# Tuning a nanobody against the chaperone DmsD

The target is DmsD from Desulfovibrio, a proofreading chaperone of the Tat protein export pathway. The binding site spans several helices and an extended stretch of exposed backbone, mixing hydrophobic patches with charged side chains.

Target sequence: MEQEKLTQYVVALQFCSRIFQNSPDEDLLRGVIGGGLLQGFGAWACFRPSELAEKLWNGVLDPKGHAAALAAAYPAEAAQDSCRALYLDLHMDHLALFSGPQPAAAPWESVWREKDRLLFGRRTQEVRDCYREWGLAAERDGHEPEDHLGLELAFILFLVQNMGGAVASSQGQSPKAALAAFMDGHILAWAGDCLKKTSECASTVFCREMSALCCLLLGNVRALVQE

The binder is a 123-residue nanobody whose variable loops are CDR1, CDR2 and CDR3.

Starting sequence: QVQLVESGGALVQPGGSLRLSCAASGFSIIFDKMRWYRQAPGKEREWVAGISDSGSSTSYEDSVKGRFTISRDDARNTVYLQMNSLKPEDTAVYYCAAIGYGIPPKSGEFPYWGQGTQVTVSS

Backbone model:
Amino acid sequence: MEQEKLTQYVVALQFCSRIFQNSPDEDLLRGVIGGGLLQGFGAWACFRPSELAEKLWNGVLDPKGHAAALAAAYPAEAAQDSCRALYLDLHMDHLALFSGPQPAAAPWESVWREKDRLLFGRRTQEVRDCYREWGLAAERDGHEPEDHLGLELAFILFLVQNMGGAVASSQGQSPKAALAAFMDGHILAWAGDCLKKTSECASTVFCREMSALCCLLLGNVRALVQE
Amino acid sequence: QVQLVESGGALVQPGGSLRLSCAASGFSIIFDKMRWYRQAPGKEREWVAGISDSGSSTSYEDSVKGRFTISRDDARNTVYLQMNSLKPEDTAVYYCAAIGYGIPPKSGEFPYWGQGTQVTVSS
């Protein structure tokens, strides 16, 4: 795969990991919107149609439609002034979707996969162990549980960035093998449902359309290591 | 293939100014934390300045506060360190560093470093 296309996958994973971990602040919104990043997504390989993504979503995904809606709602000119109002809208949406005792679309694998729907379940420990095999530590100061959507995306990002290198896990596993195993065993088992729920409950175009694009990204990232 | 390439180091007189650049490729700096470090001869590498993924938060080591300014240019995917009122004790190799993937490595190590650029402030 060409380096430019691989960089699109990396940047998309960076963006999705960042925005699902925390709502964008005003400066990030100014950079992203003012730099025209959202206008480019419709042409990116990592957001192409994906049969796997539609299975995960349990529905139709229209990559060009999702990208166009995002670009139309957030034209680059919107960033010439203060992004304060947009920040507040996104912050409130992010809180309702992902935070508190009853988030509308709980962003943790254990909540979707454990029968008791509690945090810090077996899936959290399994994900933590995957990170530790690569010398990564997501939880240090009481941060999010390791099975948070944004952190699982960040781990996928790490593996994608290292696919061309000689790096191996402490168990001797290649990044490509780890990417396939982690995606099939963890993020793909629950994130489609979470992203679909995010889209259904979002109050902003931003969260609605980014959830759909993130699902497309997951399908296209998994395809990087097929056969 | 995260790559960081520092440039702009030079020999300058005390009181002078320099602007260092760190050009990044293979990822976008807008979504990552970027930092400058320096290493003087015979000393350990020390943190100098940091800038958040949004650019809204900057921080500085006490001895450079007020003299150095970290900034970024998203269009060029480049981080800068503007160094003013340079002193002989600022003589060091300056490195930029990035996490490059959103999960920090254990023990606070950054996984990606540039090769460094030499700054020499001669009396």

Numbering runs sequentially along each chain, without an antibody scheme. All structures and binding effects here are computed, and only experiments could confirm them. Each candidate is made from, and compared with, the working design, meaning the best so far.

## 1. S54→N and I103→W

Would these replacements tighten or loosen the grip on the target?

Prediction: Loosen it. In CDR2, N54 keeps serine's hydrogen bond to target D25. In CDR3, W103 still occupies the hydrophobic pocket of target Y131, L136, A154 and F155, but binder P104 and K106 lose their backbone hydrogen bonds to target A137 and G135. The bulky ring may displace the loop, though neither replacement is tested alone.

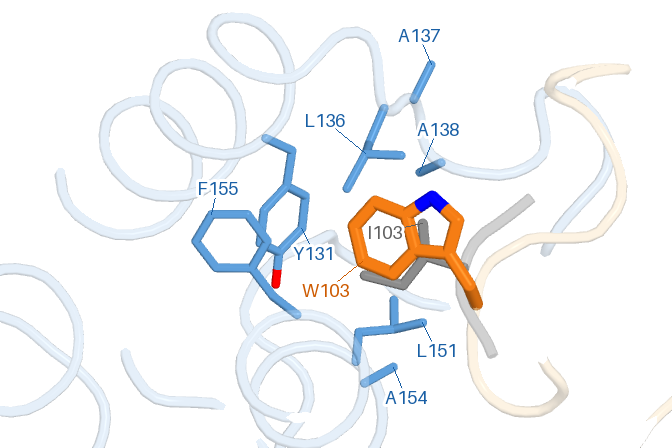
I103→W beside target Y131, L136 and F155, with the old side chain gray, the new one orange and target residues blue. Only one of the repeated predictions is pictured each time, with dashes for its possible hydrogen bonds; the text counts only contacts that most of the models share.

## 2. S28→G, P104→M and Y112→E

Is this candidate a stronger binder than the working design?

Prediction: No, much weaker. In CDR1, G28 gives up serine's contact with target V11 and its backbone hydrogen bond to target Q14. In CDR3, M104 keeps the backbone bond to target A137, while position 112 remains peripheral. The nanobody shifts, and its I30 leaves target L28 and G31. Poorer CDR1 packing is a plausible cause.

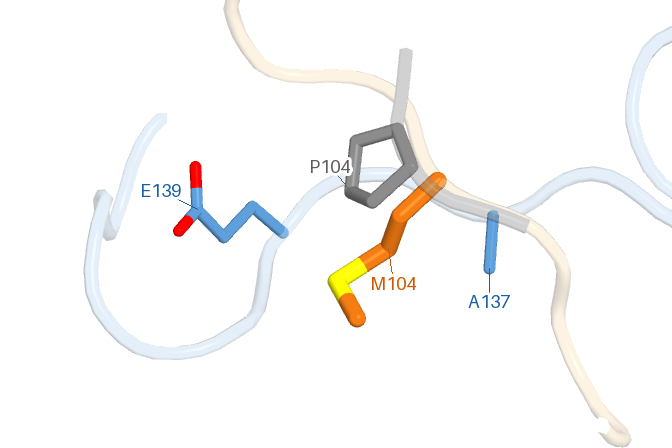
P104→M beside target A137 and E139.

## 3. I103→L

If built, would the I103→L candidate beat the working design at binding the target?

Prediction: Most likely, yes. Leucine fills the same pocket, exchanging target A138 for A137. Elsewhere, binder K33 gains a salt bridge to target E139, and binder D32 and Y101 gain hydrogen bonds to target Q14 and N22, although the bond to target D25 disappears. Branching farther from the backbone may let leucine seat the loop more comfortably. I103→L is carried forward.

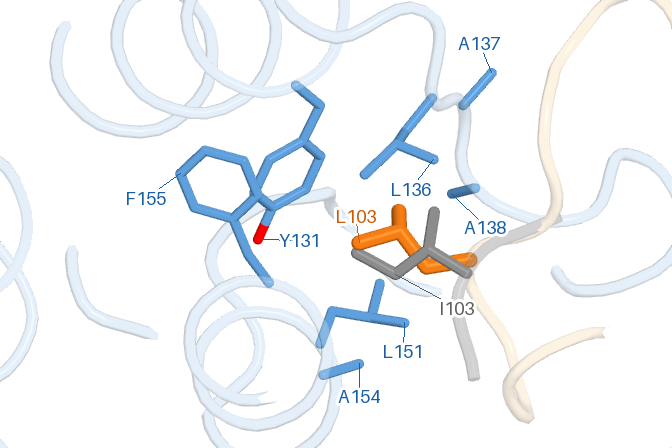
I103→L among target Y131, L136, A154 and F155.

## 4. G26→S

Does G26→S weaken binding?

Prediction: Yes, severely. G26, in CDR1, only grazes target Q3, T7 and V10, yet the serine candidate cannot be placed reliably on the target. Such light contacts do not explain the loss. The loop may need a backbone shape that glycine adopts more easily than other residues.

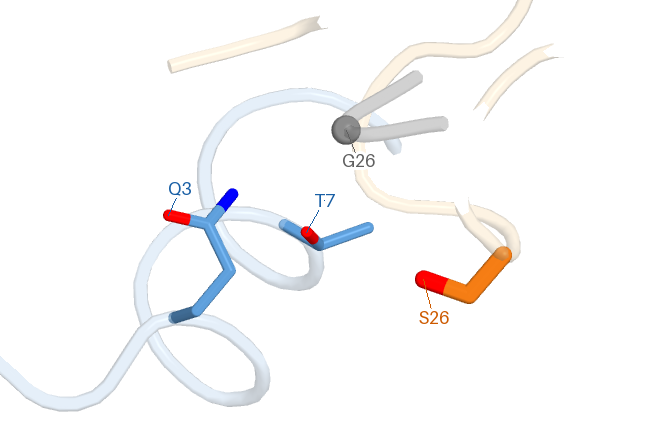
G26→S overlaid on the earlier pose, near target Q3 and T7.

## 5. S28→Q, D32→N and L103→F

Do these replacements make a better or a worse binder?

Prediction: A worse binder. In CDR1, Q28 and N32 preserve their predecessors' contacts. F103 stays in the pocket and also reaches target A138, but binder P104 loses its backbone bond to target A137, and binder Y101 leaves target R18. The tryptophan candidate loses that same bond, suggesting that an aromatic ring here disturbs the neighboring backbone.

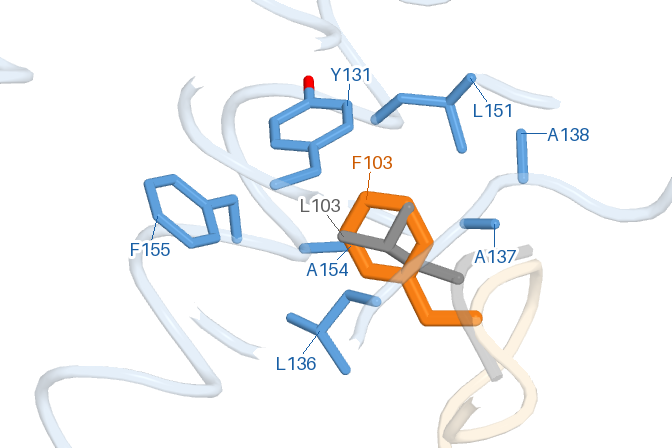
L103→F among target Y131, A137, A138 and F155.

## 6. F31→H

Would F31→H tighten or loosen the nanobody's hold?

Prediction: Loosen it greatly. F31, in CDR1, nestles among target F15, L28 and V32, flanked by Q14 and R18. With histidine, no dependable bound arrangement emerges. Its smaller, more polar ring probably suits this greasy patch poorly.

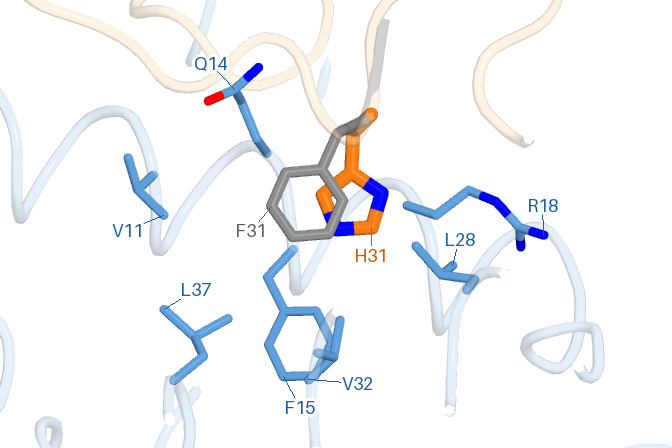
F31→H overlaid on the earlier pose, among target F15, L28 and V32.

## 7. K106→Q

Does the K106→Q candidate bind more strongly than the working design?

Prediction: No, more weakly. In CDR3, K106 lies against target A137 and near the like charge of target R132. Glutamine removes that potential repulsion, keeps the backbone bond to target G135 and adds packing against target G135 and L136. These seemingly helpful changes leave the result unexplained.

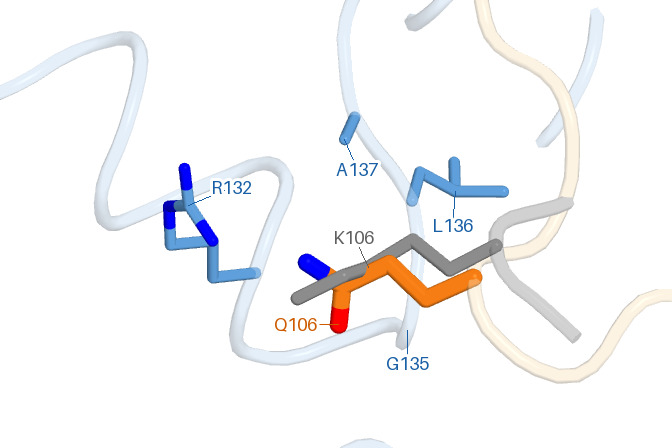
K106→Q beside target R132, G135, L136 and A137.

## 8. D32→Y and Y101→Q

Assuming this candidate were made, would it outdo the working design?

Prediction: Probably not; it would fall far short. In the working design, D32 of CDR1 hydrogen-bonds to target Q14, while Y101 of CDR3 rests against target R18 and Q21 and bonds to Q21 and N22. The candidate has no trustworthy placement. Added bulk at 32, the missing ring at 101, or both could be responsible.

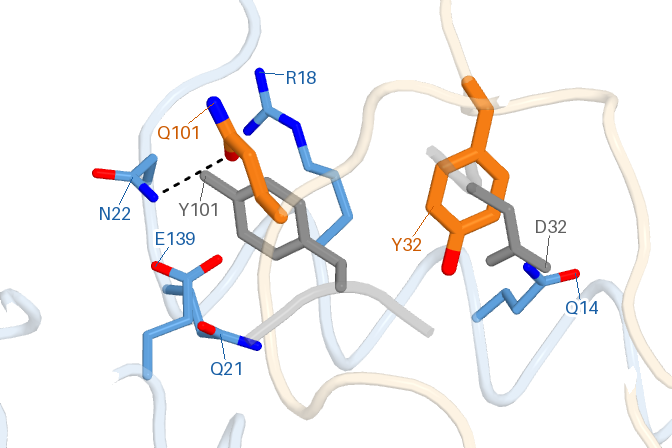
Y101→Q and D32→Y near target Q14, R18, Q21 and N22.

## 9. G26→H, F31→Q and P104→K

Does this combination weaken binding?

Prediction: Yes, greatly. Binder H26 gains a hydrogen bond to target T7, and K104 retains the backbone bond to target A137. However, Q31 loses phenylalanine's contacts with target R18, L28 and V32, and binder L103 slips off target L136 and A137. A polar residue at 31 is again a likely liability, though position 26 may contribute.

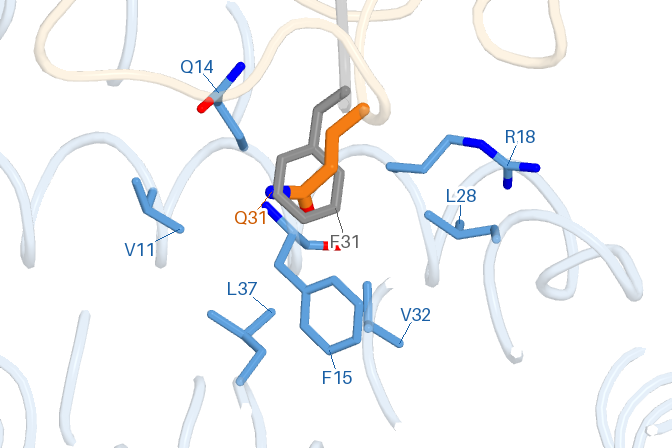
F31→Q among target Q14, F15, L28 and V32.

## 10. F31→Q and P105→Y

Is the nanobody a better or a worse binder with these replacements?

Prediction: A far worse one. No convincing complex is found. P105, in CDR3, merely brushes target G135 and L136, whereas F31 sits in a hydrophobic patch. Losing that ring is the likelier cause, although proline may also help shape its loop.

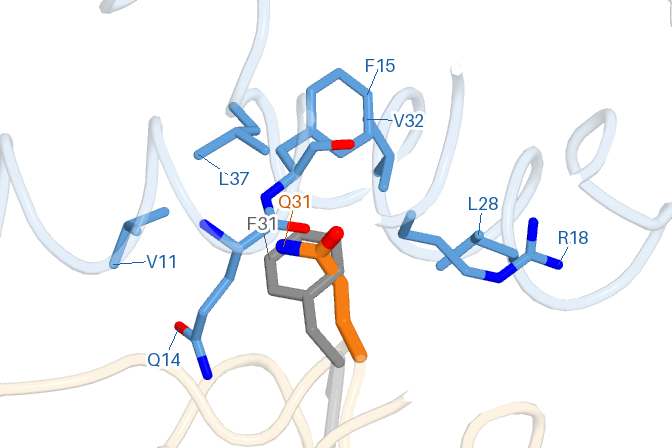
F31→Q beside target F15, R18, V32 and L37.

## 11. S28→L and G102→L

Would these leucines tighten or loosen the grip?

Prediction: Tighten it. Binder L28 keeps serine's contacts with target V11 and Q14. CDR3 rearranges: L102 enters the pocket of target Y131, A154 and F155, Y101 takes over glycine's backbone bond to target E139, and L103 bonds to the backbone of target A137. Hydrogen bonds to target Q21 and N22 are lost. The gain could reflect this new alignment or a more hydrophobic partner for target V11. Both replacements join the working design.

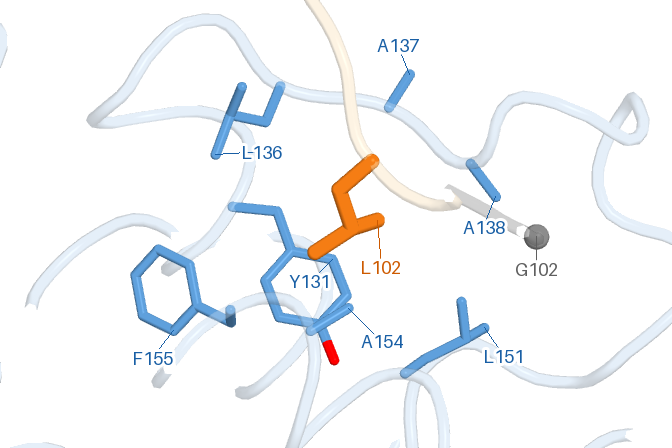
G102→L among target Y131, A138, A154 and F155, with the old binder overlaid on the new pose.

## 12. K106→R

Is the K106→R candidate a stronger binder than the working design?

Prediction: No, about equivalent. In the rearranged CDR3, neither lysine nor arginine at 106 keeps lasting contact with the target, so exchanging these positive residues presumably matters little. The working design keeps K106.

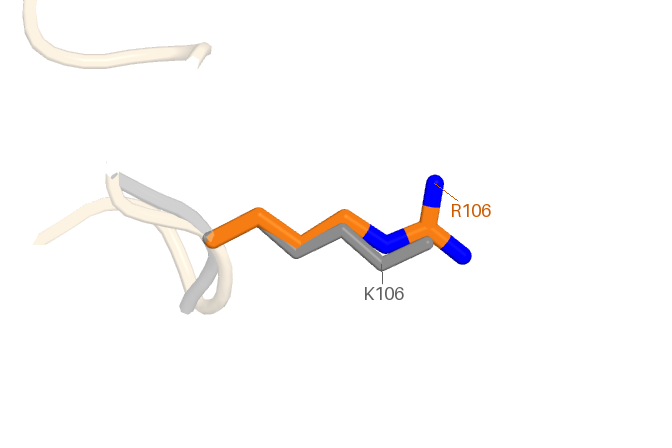
K106→R, with no target residue close enough to draw.

## 13. L102→G, P104→V and K106→R

If built, would this candidate surpass the working design?

Prediction: Most likely, yes. The pose shifts, with G102 regaining its backbone bond to target E139 and L103 occupying the pocket. V104 trades proline's contact with target L136 for packing against target A137 and E139 and a backbone bond to A137. Valine's preference for extended backbones may help.

Binder R106 now lies along target R132 and G135 to A137, bonding to the G135 backbone despite the nearby like charge. Since K106→R alone is predicted to be neutral, any benefit from it seems to depend on its neighbors. All three replacements are carried forward.

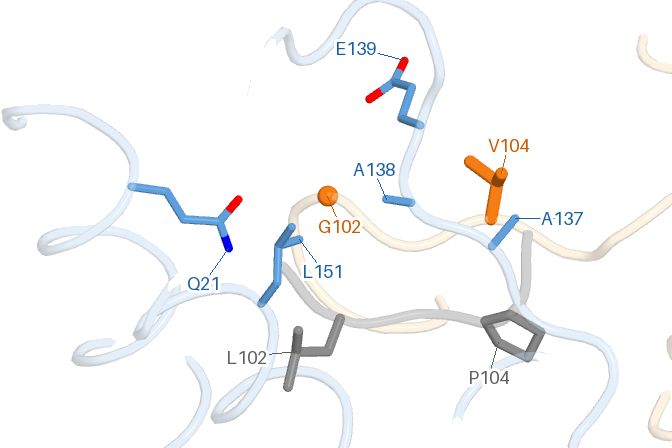
L102→G and P104→V near target A137, A138 and E139, with the old binder overlaid on the new pose.

## 14. L103→N, R106→Y and Y112→H

Do these CDR3 replacements weaken binding?

Prediction: Yes, sharply. N103 abandons leucine's pocket to hydrogen-bond with target E139. Y106 loses arginine's hold around target G135, and H112 loses tyrosine's packing against target W134, F158 and V167 and its bond to the A168 backbone. The pose moves as well. Uncovering so much hydrophobic surface is probably costly, but no single replacement can be blamed.

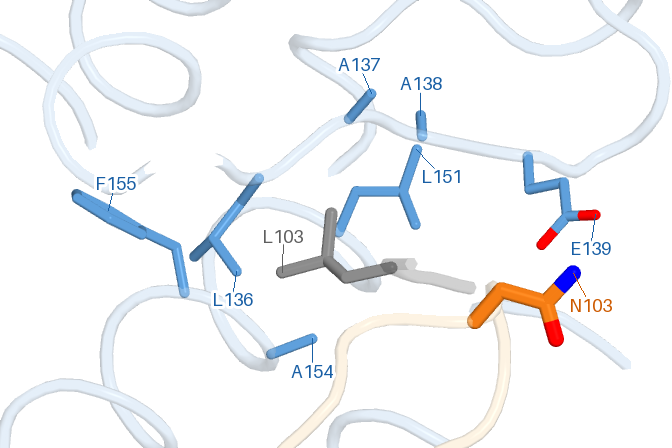
L103→N near target E139, L151, A154 and F155.

## 15. K33→A and G102→L

Does this pair make the nanobody a better or a worse binder?

Prediction: A much worse binder. Alanine removes the CDR1 salt bridge from K33 to target E139, and binder R35 loses its bridge there too. L102 keeps glycine's backbone bond and now touches target Q21, G150, L151 and A154, a different seat from that in candidate 11. Because G102→L accompanies a predicted gain there, the lost charge pairing or the changed loop context is the likelier explanation.

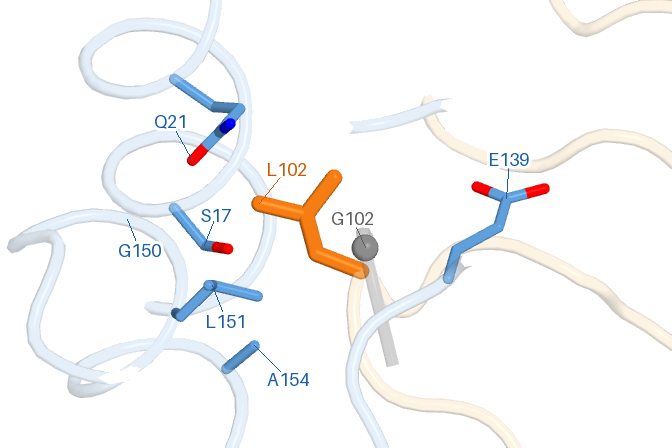
G102→L beside target Q21, E139, G150 and L151.

## 16. L28→S, I99→K and P105→L

Would these replacements tighten or loosen the hold on DmsD?

Prediction: Loosen it. Binder S28 keeps leucine's contacts with target V11 and Q14, and position 105 stays marginal. In CDR3, K99 exchanges isoleucine's packing against target L136 for a salt bridge to target E139, while binder R35 loses its own. The candidate may thus sacrifice hydrophobic contact merely to swap one charge pair for another.

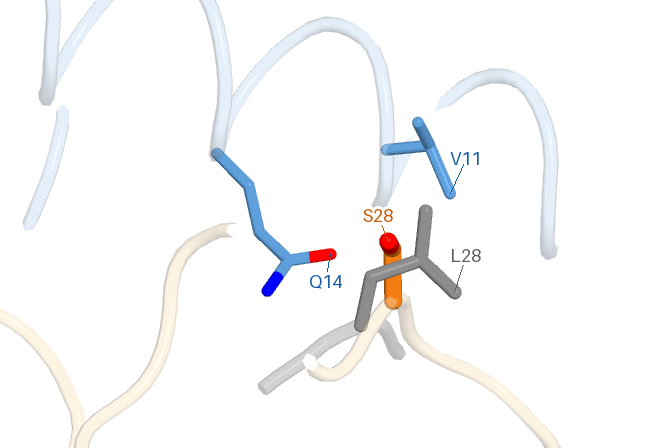
L28→S beside target V11 and Q14.

## The resulting design

Candidate 13 is the best overall. It differs from the start by S28→L, I103→L, P104→V and K106→R, and is predicted to bind far better, with a confidently modelled interface.

Final sequence: QVQLVESGGALVQPGGSLRLSCAASGFLIIFDKMRWYRQAPGKEREWVAGISDSGSSTSYEDSVKGRFTISRDDARNTVYLQMNSLKPEDTAVYYCAAIGYGLVPRSGEFPYWGQGTQVTVSS

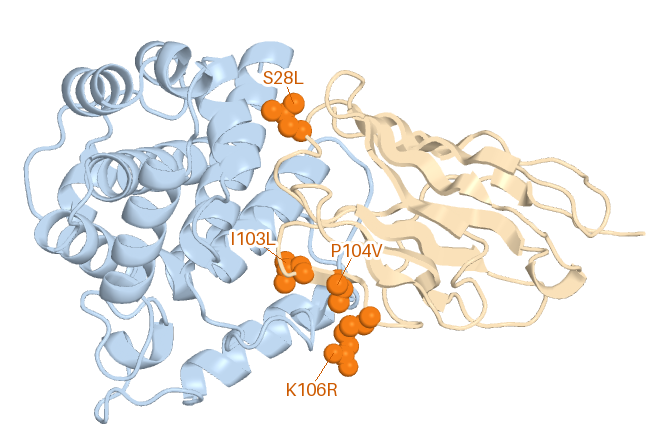
The whole final complex, with the target pale blue, the binder pale orange and side chains that differ from the start as orange spheres.

## What DmsD wants from a binder

The predictions favor hydrophobic anchors in both CDR1 and CDR3: phenylalanine at 31 against target F15, L28, V32 and L37, and leucine at 103 against target Y131, L151, A154 and F155. Around the latter, they favor a loop that pairs with the target's backbone, as binder G102, V104 and R106 do with target E139, A137 and G135.

Positive side chains at binder 33 and 35 complement target E139. Binder L28, I99, Y101 and Y112 supply further packing, although the evidence for all these supporting positions comes from modelled contacts and combined replacements.

The predictions argue against polar residues at either anchor, aromatic bulk at 103, replacing binder G26 and removing the charge pairing with target E139. They also show that an added contact need not help, and that a CDR3 replacement is best judged together with its neighbors.